# An antibody Fv against the quinol monooxygenase YgiN

The target was the quinol monooxygenase YgiN from Granulicella: MAFFGGGEKVQVVAEIHARTGCKEAVRAMLTALVVPSRKENGCKQYHLHEDTKNPGSFDTCEEWASEALLEEHLGRAKQTLEQAEPLLDGDLKLVVLKLLV

The starting Fv, with heavy and light chains each numbered sequentially, was: VH: EVQLQESGPSLVKPSQTLSLTCSVTGDPNSRYKESWIRKFPGNKLEYMGYIIGRDSTDYHPSLKSRISITRDTSKNQYYLQLNSVTTEDTATYYCASGSLRVWGAGTTVTVSS VL: DIVLTQSPATLSVTPGDSVSLSCRASQSINDNLHWYQQKSHESPRLLIKYASELMSGIPSRFSGSGSGTDFTLSINSVETEDFGMYFCQQKLGPLYTFGGGTKLEIK

Computed backbone of the complex, before any changes:
Amino acid sequence: MAFFGGGEKVQVVAEIHARTGCKEAVRAMLTALVVPSRKENGCKQYHLHEDTKNPGSFDTCEEWASEALLEEHLGRAKQTLEQAEPLLDGDLKLVVLKLLV
Amino acid sequence: EVQLQESGPSLVKPSQTLSLTCSVTGDPNSRYKESWIRKFPGNKLEYMGYIIGRDSTDYHPSLKSRISITRDTSKNQYYLQLNSVTTEDTATYYCASGSLRVWGAGTTVTVSS
Amino acid sequence: DIVLTQSPATLSVTPGDSVSLSCRASQSINDNLHWYQQKSHESPRLLIKYASELMSGIPSRFSGSGSGTDFTLSINSVETEDFGMYFCQQKLGPLYTFGGGTKLEIK
């Protein structure tokens, strides 16, 4: 029997690393995403963190109602992420997780 | 470390659709953006376009009418589709990470009758 | 569209020579320029990021300089493994562009 499970909730950790000298600009751009992202359909949690031992290294901890809604979010964030790209050291890393406990 | 590998046909006839697959291994959960690049005979590189998320794309203006880049997150794969190919589409095709730090090995496609 | 013009198209040298490769952008891109090496039958390899930042594992005989519109890749004392294609790439816009390449070949 095929199941319409809908999208199961997904948890996301994104890792973002600013170039040397760019951490303030990157922090500002990522911070500006937080409130709009929390207002999006399917956003259950959206938090931005900075590594206490490595300033300029950031993580998000996010929860989305489904993977499809996460993917819609990534589309809406595209322009901001493109503007940040010259300021980043390496690729943005995004890990999609399933909550176990 | 992330690894990328292209696969697909090495020969396509003119007017057909070229379809390639990029398989991601090593760290398959780690990428939100993937790019396609091709190298023509004569060593000219062209950035073809990219995808972010499910369907947020941007394409080289000369290709926009006939290119499609898609992905399947459950398979950790990205796809390139180029419609209505001509012999001028003969090239080596690469997928790459969004920063172009990591490239696949490349796959050579010849468009010929 | 940001056009990158590389010169010369071909540079023929003897191992031990020191060389410079030029990349000129059609508009200022600040330091948003990368340099790649591609040897025969290999994928491009990132040598230098952001005009002057040497990638880990790349020999110190490679260096990059420039900002704005004029960029240079320098190789001090070329070795036999250095022959191949060199491309510059702008990273300012979301649709990247590449220079036409410089072929470094043995004289």

All structures and binding effects described here came from computation rather than experiment.

## Heavy CDR-H2 and the target helix

Heavy I52→L was predicted to bind worse than the starting design, which served as the first reference. The isoleucine had rested against target K78, whereas leucine only grazed K78 and L74. Moving the side-chain branch outward probably loosened the fit in this setting, despite a new backbone hydrogen bond between heavy T57 and target K78.

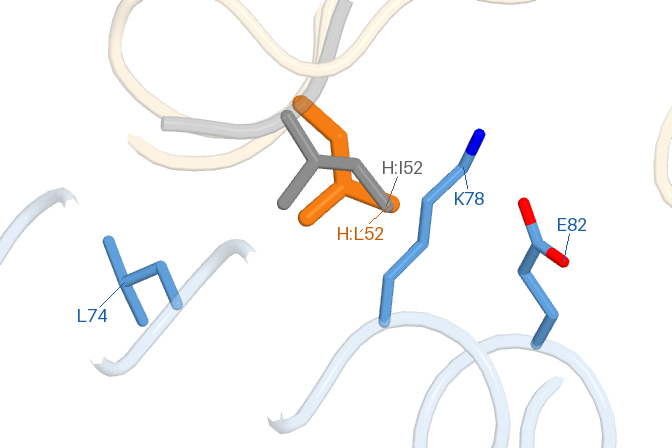
Heavy I52→L is shown near target L74, K78 and E82, with the old side chain gray, the new one orange and target residues blue. In every panel, a dashed line is a polar contact in that particular model; the description keeps to bonds found in a majority of the models.

Predicted binding was also reduced by heavy R31→I/S56→Y. Heavy R31, in CDR-H1, had brushed target L94, and isoleucine made no lasting contact. At heavy 56, tyrosine settled against target G75, which serine had only skimmed. Glycine offers a ring little surface, so the gain may have been small, but the two effects could not be separated.

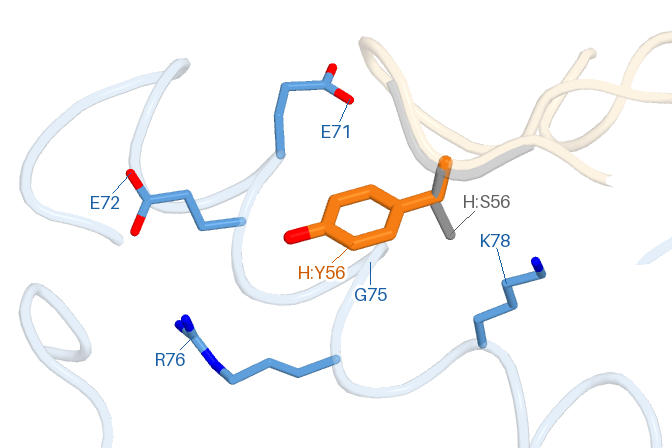
Heavy S56→Y is shown with target E71, E72, G75, R76 and K78.

## The CDR-H2 and CDR-L2 tyrosines

With heavy Y50→V/light Y50→F, predicted binding was essentially unchanged, and the reference stayed. Heavy Y50 had lain against target K78 and E82 and hydrogen-bonded to E82; valine reached neither. Light F50 kept its ring against target R19 but lacked the hydroxyl that had bonded to the backbone of L88. Neither hydroxyl appeared essential here, although opposing effects could have cancelled.

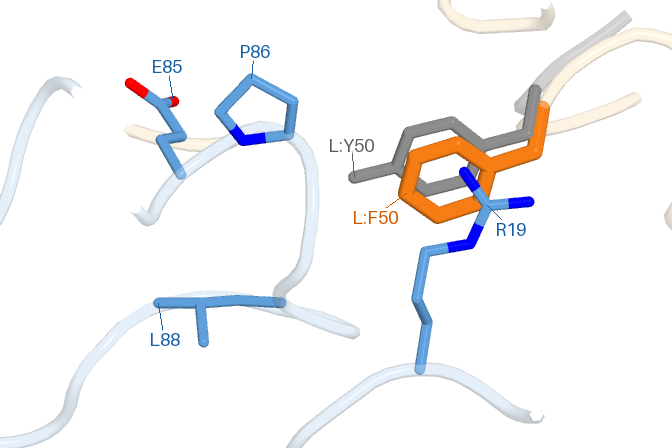
Light Y50→F is shown with target R19, E85, P86 and L88.

The variant heavy Y50→V/light D31→P was predicted to bind worse. Valine again gave up target K78 and E82, while proline in CDR-L1 removed a salt bridge to target R19. Light P94 also left target E82, although heavy D58 gained a salt bridge to K78. Since the same valine had just been tolerated, the loss of light D31 was the likelier cause.

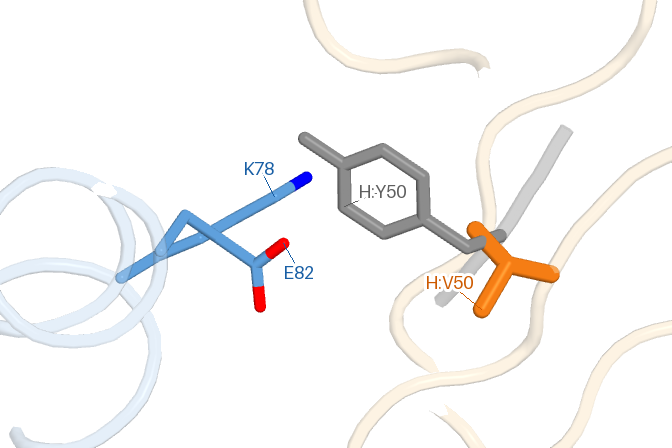
Heavy Y50→V is shown beside target K78 and E82.

Heavy Y50→S/I52→S reduced predicted binding. Neither serine held a contact with the target, and the Fv shifted: heavy Y32 moved from target L81 and L92 to K93, and heavy R54 from E71 to L74. Shrinking both side chains at once probably removed the support that CDR-H2 had drawn from target K78.

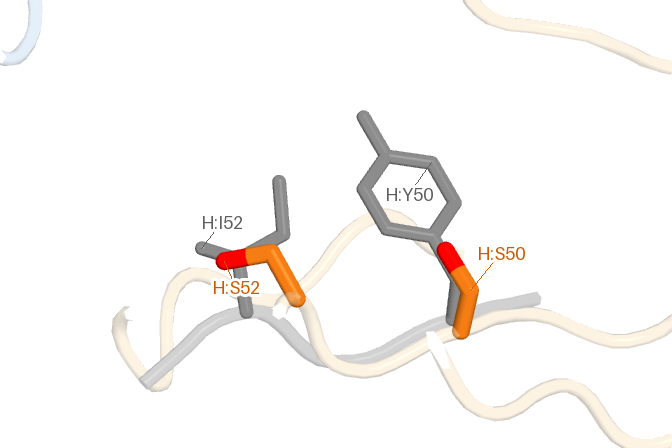
Heavy Y50→S/I52→S is shown with the old binder laid onto the new pose and no target residue near enough to draw.

## The acidic patch and the CDR-H2 flank

For heavy S56→K/light Y96→G, predicted binding was greatly reduced. Light Y96, in CDR-L3, had leaned on target E85 and hydrogen-bonded to it, while heavy S56 had lain just within reach of G75 and K78. The variant could not be placed reliably on the target, so its contacts were unknown. Glycine may have left a hollow beside target E85, or lysine may have been repelled by K78.

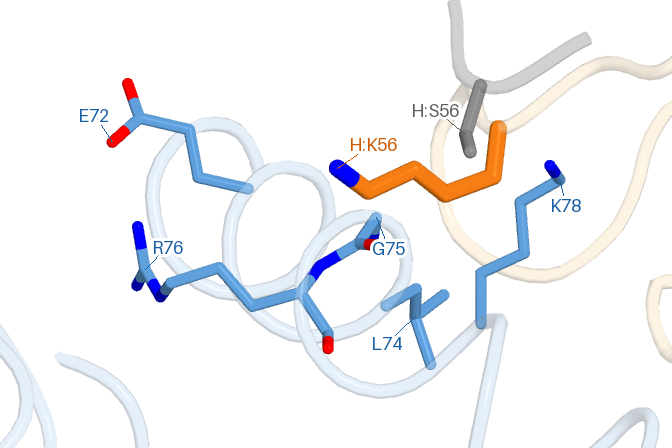
Heavy S56→K, laid onto the earlier design's pose, is shown with target E72, L74, G75, R76 and K78.

Heavy S99→L, in CDR-H3, was predicted to bind worse. Serine had hydrogen-bonded to target D91 through both its backbone and its side chain. Leucine instead pressed against target E85, G90 and D91, covering acidic groups without offering them a polar partner, which likely explained the loss. Light K91 also lost its salt bridge to target E85, and light E53 came close to the similarly charged D89.

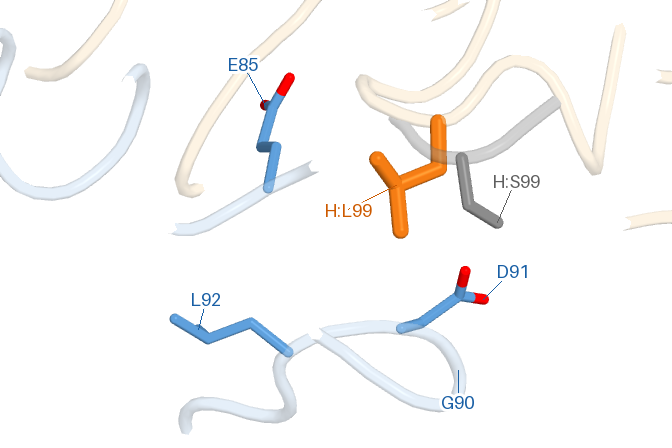
Heavy S99→L is shown among target E85, G90, D91 and L92.

Predicted binding fell with heavy Y50→F/G98→S. Phenylalanine stayed against target K78 and E82 but could not hydrogen-bond to E82. Heavy S98 only grazed target D91, and neighbouring heavy S97 lost its hydrogen bond to that aspartate. Because removing the heavy Y50 hydroxyl had been tolerated once, disturbance of CDR-H3 was a plausible contributor.

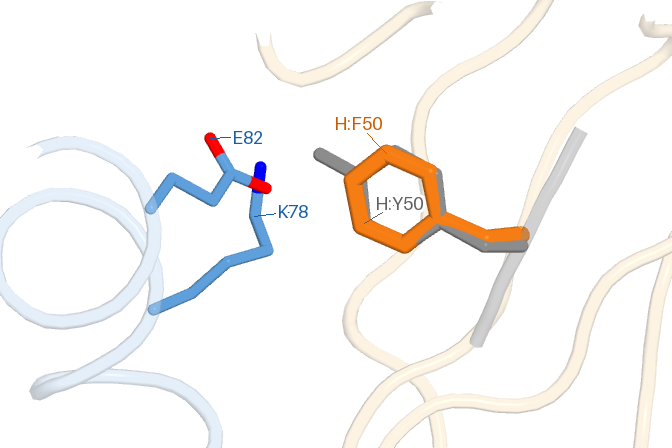
Heavy Y50→F is shown beside target K78 and E82.

The single substitution heavy T57→K was predicted to bind far better, and this variant became the reference. Lysine, like threonine before it, made only glancing contact with target K78. Elsewhere, heavy Y50 gained a hydrogen bond to target K78 and heavy R101 met G90, but heavy D55 approached the acidic E71 and light K91 lost its salt bridge to E85. These contacts did not explain so large a gain. Added positive charge may have suited the acidic surface at longer range.

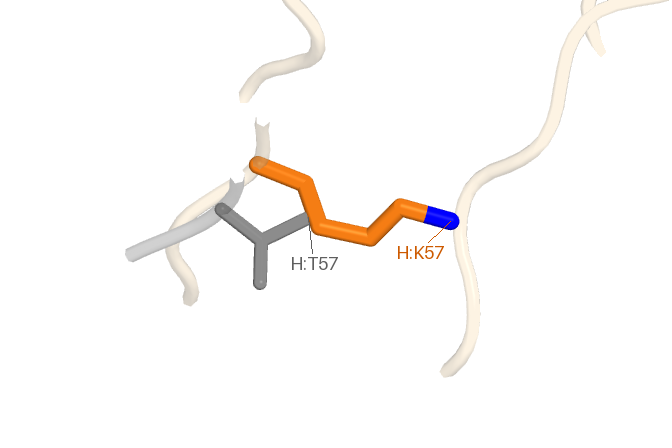
Heavy T57→K is shown with no target residue close enough to draw.

## Aromatic residues across the interface

Against this new reference, heavy R31→V/light Y50→V was predicted to bind far worse. Heavy V31 lost the faint contact with target L94. Light V50 still touched target R19, but gave up P86 and the hydrogen bond to the L88 backbone. Heavy I52 also left target K78, and heavy R101 lost a salt bridge to D89. The earlier tolerance of light F50 suggested that the ring mattered more than the hydroxyl, though losing the heavy-chain arginine may have contributed too.

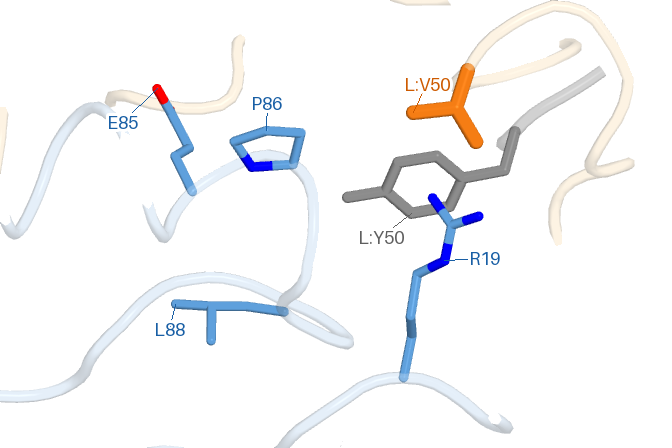
Light Y50→V is shown with target R19, E85, P86 and L88.

Heavy Y50→F/G98→S, now made alongside heavy K57, greatly reduced predicted binding. Phenylalanine remained against target K78 but lost the hydrogen bonds to K78 and E82. At heavy 98, a side-chain hydrogen bond to target D91 replaced glycine's backbone bond. New salt bridges from heavy R31 to target E67 and E71 did not compensate. The tyrosine hydroxyl had more to do in this reference, which may explain the steeper drop.

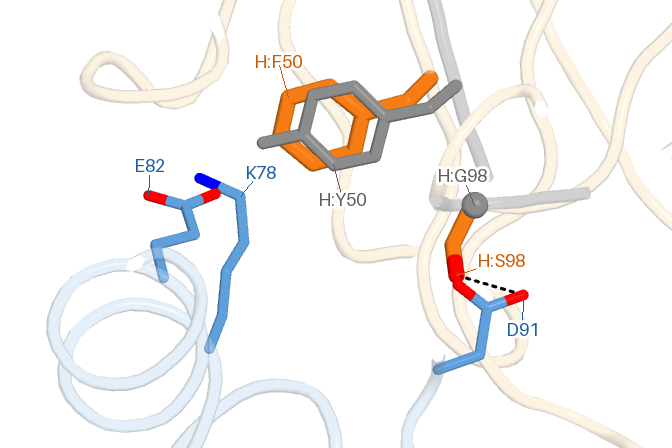
Heavy Y50→F/G98→S is shown with target K78, E82 and D91.

The pair heavy Y32→I/light K91→T was predicted to bind far worse. Heavy Y32 had spanned target L81, L92 and L94, and the shorter isoleucine no longer reached L81. Light K91 had been only loosely beside target E85 and P86, and threonine brushed just P86. Light E53 also lost a salt bridge to target R19. Poorer coverage of the leucines and less positive charge near E85 could both have contributed.

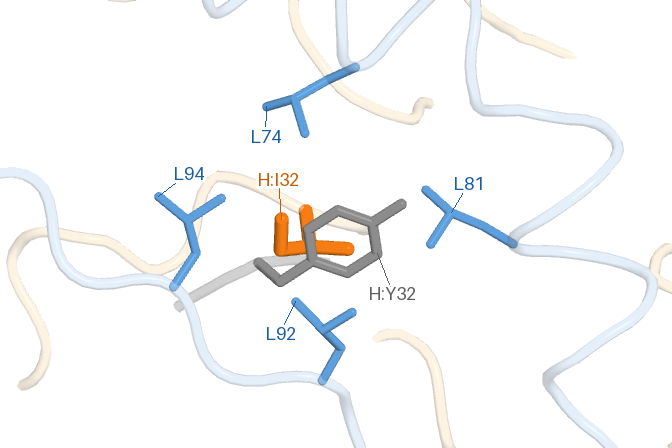
Heavy Y32→I is shown with target L74, L81, L92 and L94.

## The leucine patch and its acidic borders

Heavy S56→Y/light Y96→R was predicted to bind better and became the reference. Where serine had only skimmed the helix, heavy Y56 lay across target L74, K78 and L81. Light R96 replaced a hydrogen bond to target E85 with salt bridges to E85 and D91. Heavy R31 also engaged target E67, E71 and L94, while heavy Y32 left the leucines.

Heavy Y56 had earlier reached only target G75, in a variant predicted to bind worse. Its value may therefore have depended on its surroundings, or light R96 may have supplied the gain.

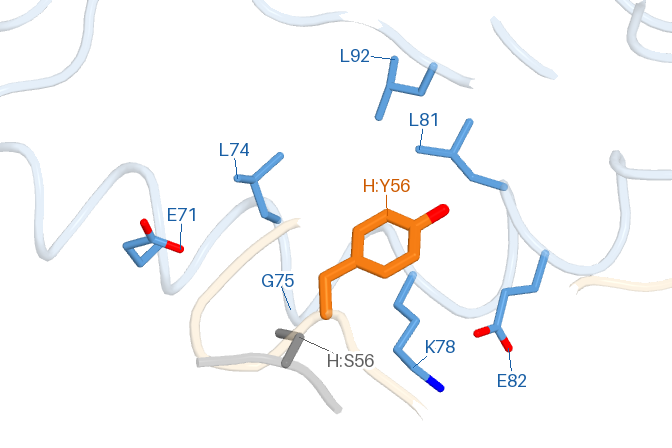
Heavy S56→Y is shown with target L74, K78, L81 and nearby residues.

Predicted binding was reduced by heavy R31→I/R54→K. Heavy I31 kept the backbone hydrogen bond to target L94 and nestled against L94 and V96, but lost the salt bridges to E67 and E71. Heavy K54 preserved arginine's contacts with target E71 and added a salt bridge to E67. Heavy I52 left target L92, and heavy D55 again approached E71. Since position 54 kept its charge, the lost charge at heavy 31 seemed the likelier cause.

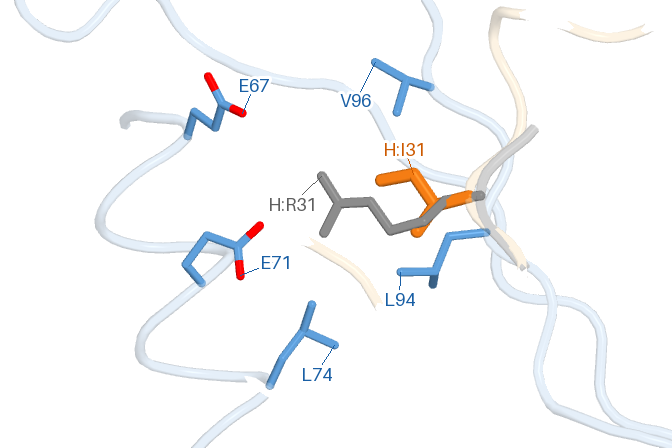
Heavy R31→I is shown with target E67, E71, L74, L94 and V96.

With heavy I52→L/G98→K, predicted binding was improved, and both substitutions were kept. Heavy I52 had by now moved from target K78 to L92, and leucine extended that contact to L94. This nonpolar setting may have suited a substitution that had been unfavorable in the starting design. Heavy K98, like glycine, only grazed target D91, though its charge may have complemented the acidic loop. Heavy R101 regained its salt bridge to target D89 and heavy N29 bonded to the V96 backbone, while heavy R31 lost E67. Neither substitution could be credited alone.

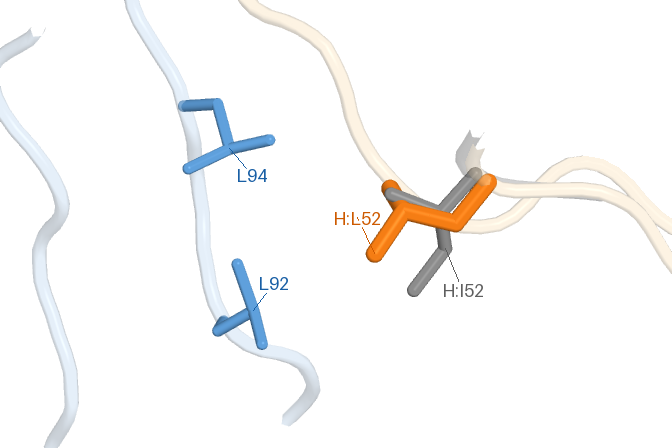
Heavy I52→L is shown beside target L92 and L94.

## The whole interface

The best design carried heavy I52→L/S56→Y/T57→K/G98→K and light Y96→R. It was predicted to bind far better than the start, with a confidently modelled interface.

Its sequence was: VH: EVQLQESGPSLVKPSQTLSLTCSVTGDPNSRYKESWIRKFPGNKLEYMGYILGRDYKDYHPSLKSRISITRDTSKNQYYLQLNSVTTEDTATYYCASKSLRVWGAGTTVTVSS VL: DIVLTQSPATLSVTPGDSVSLSCRASQSINDNLHWYQQKSHESPRLLIKYASELMSGIPSRFSGSGSGTDFTLSINSVETEDFGMYFCQQKLGPLRTFGGGTKLEIK

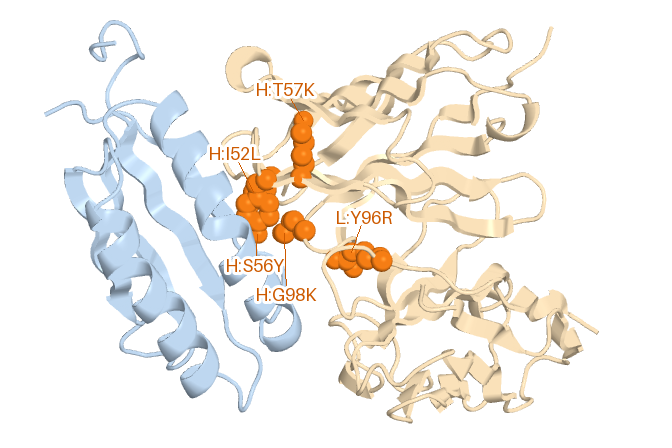
The final complex is shown with the target pale blue, the binder pale orange and side chains that differ from the start as orange spheres.

## What YgiN wanted from a binder

The predictions favored nonpolar bulk over the target's leucines, with heavy Y56 covering L74 and L81 and heavy L52 meeting L92 and L94. Both helped only as parts of later combinations, so their benefit appeared to depend on context.

Around that patch, the predictions favored positive charge. Heavy R31 paired with target E71, heavy K33 and light K91 with E85, and heavy R101 and light K49 with D89. Every improving variant added a lysine or arginine, with heavy K57 the only substitution to improve predicted binding on its own. Target R19 called for the opposite charge, supplied by light D31 and E53, together with a ring at light 50. Target D91 was best served by a small hydrogen-bonding residue at heavy 99, and E82 was met by the hydroxyl of heavy Y50.

The predictions argued against leucine at heavy 99 and against shrinking heavy 50 and 52 together. On the evidence of paired substitutions, they also disfavored nonpolar residues at heavy 31, serine at heavy 98, proline at light 31, lysine at heavy 56 combined with glycine at light 96, and small aliphatic replacements for the rings at heavy 32 and light 50.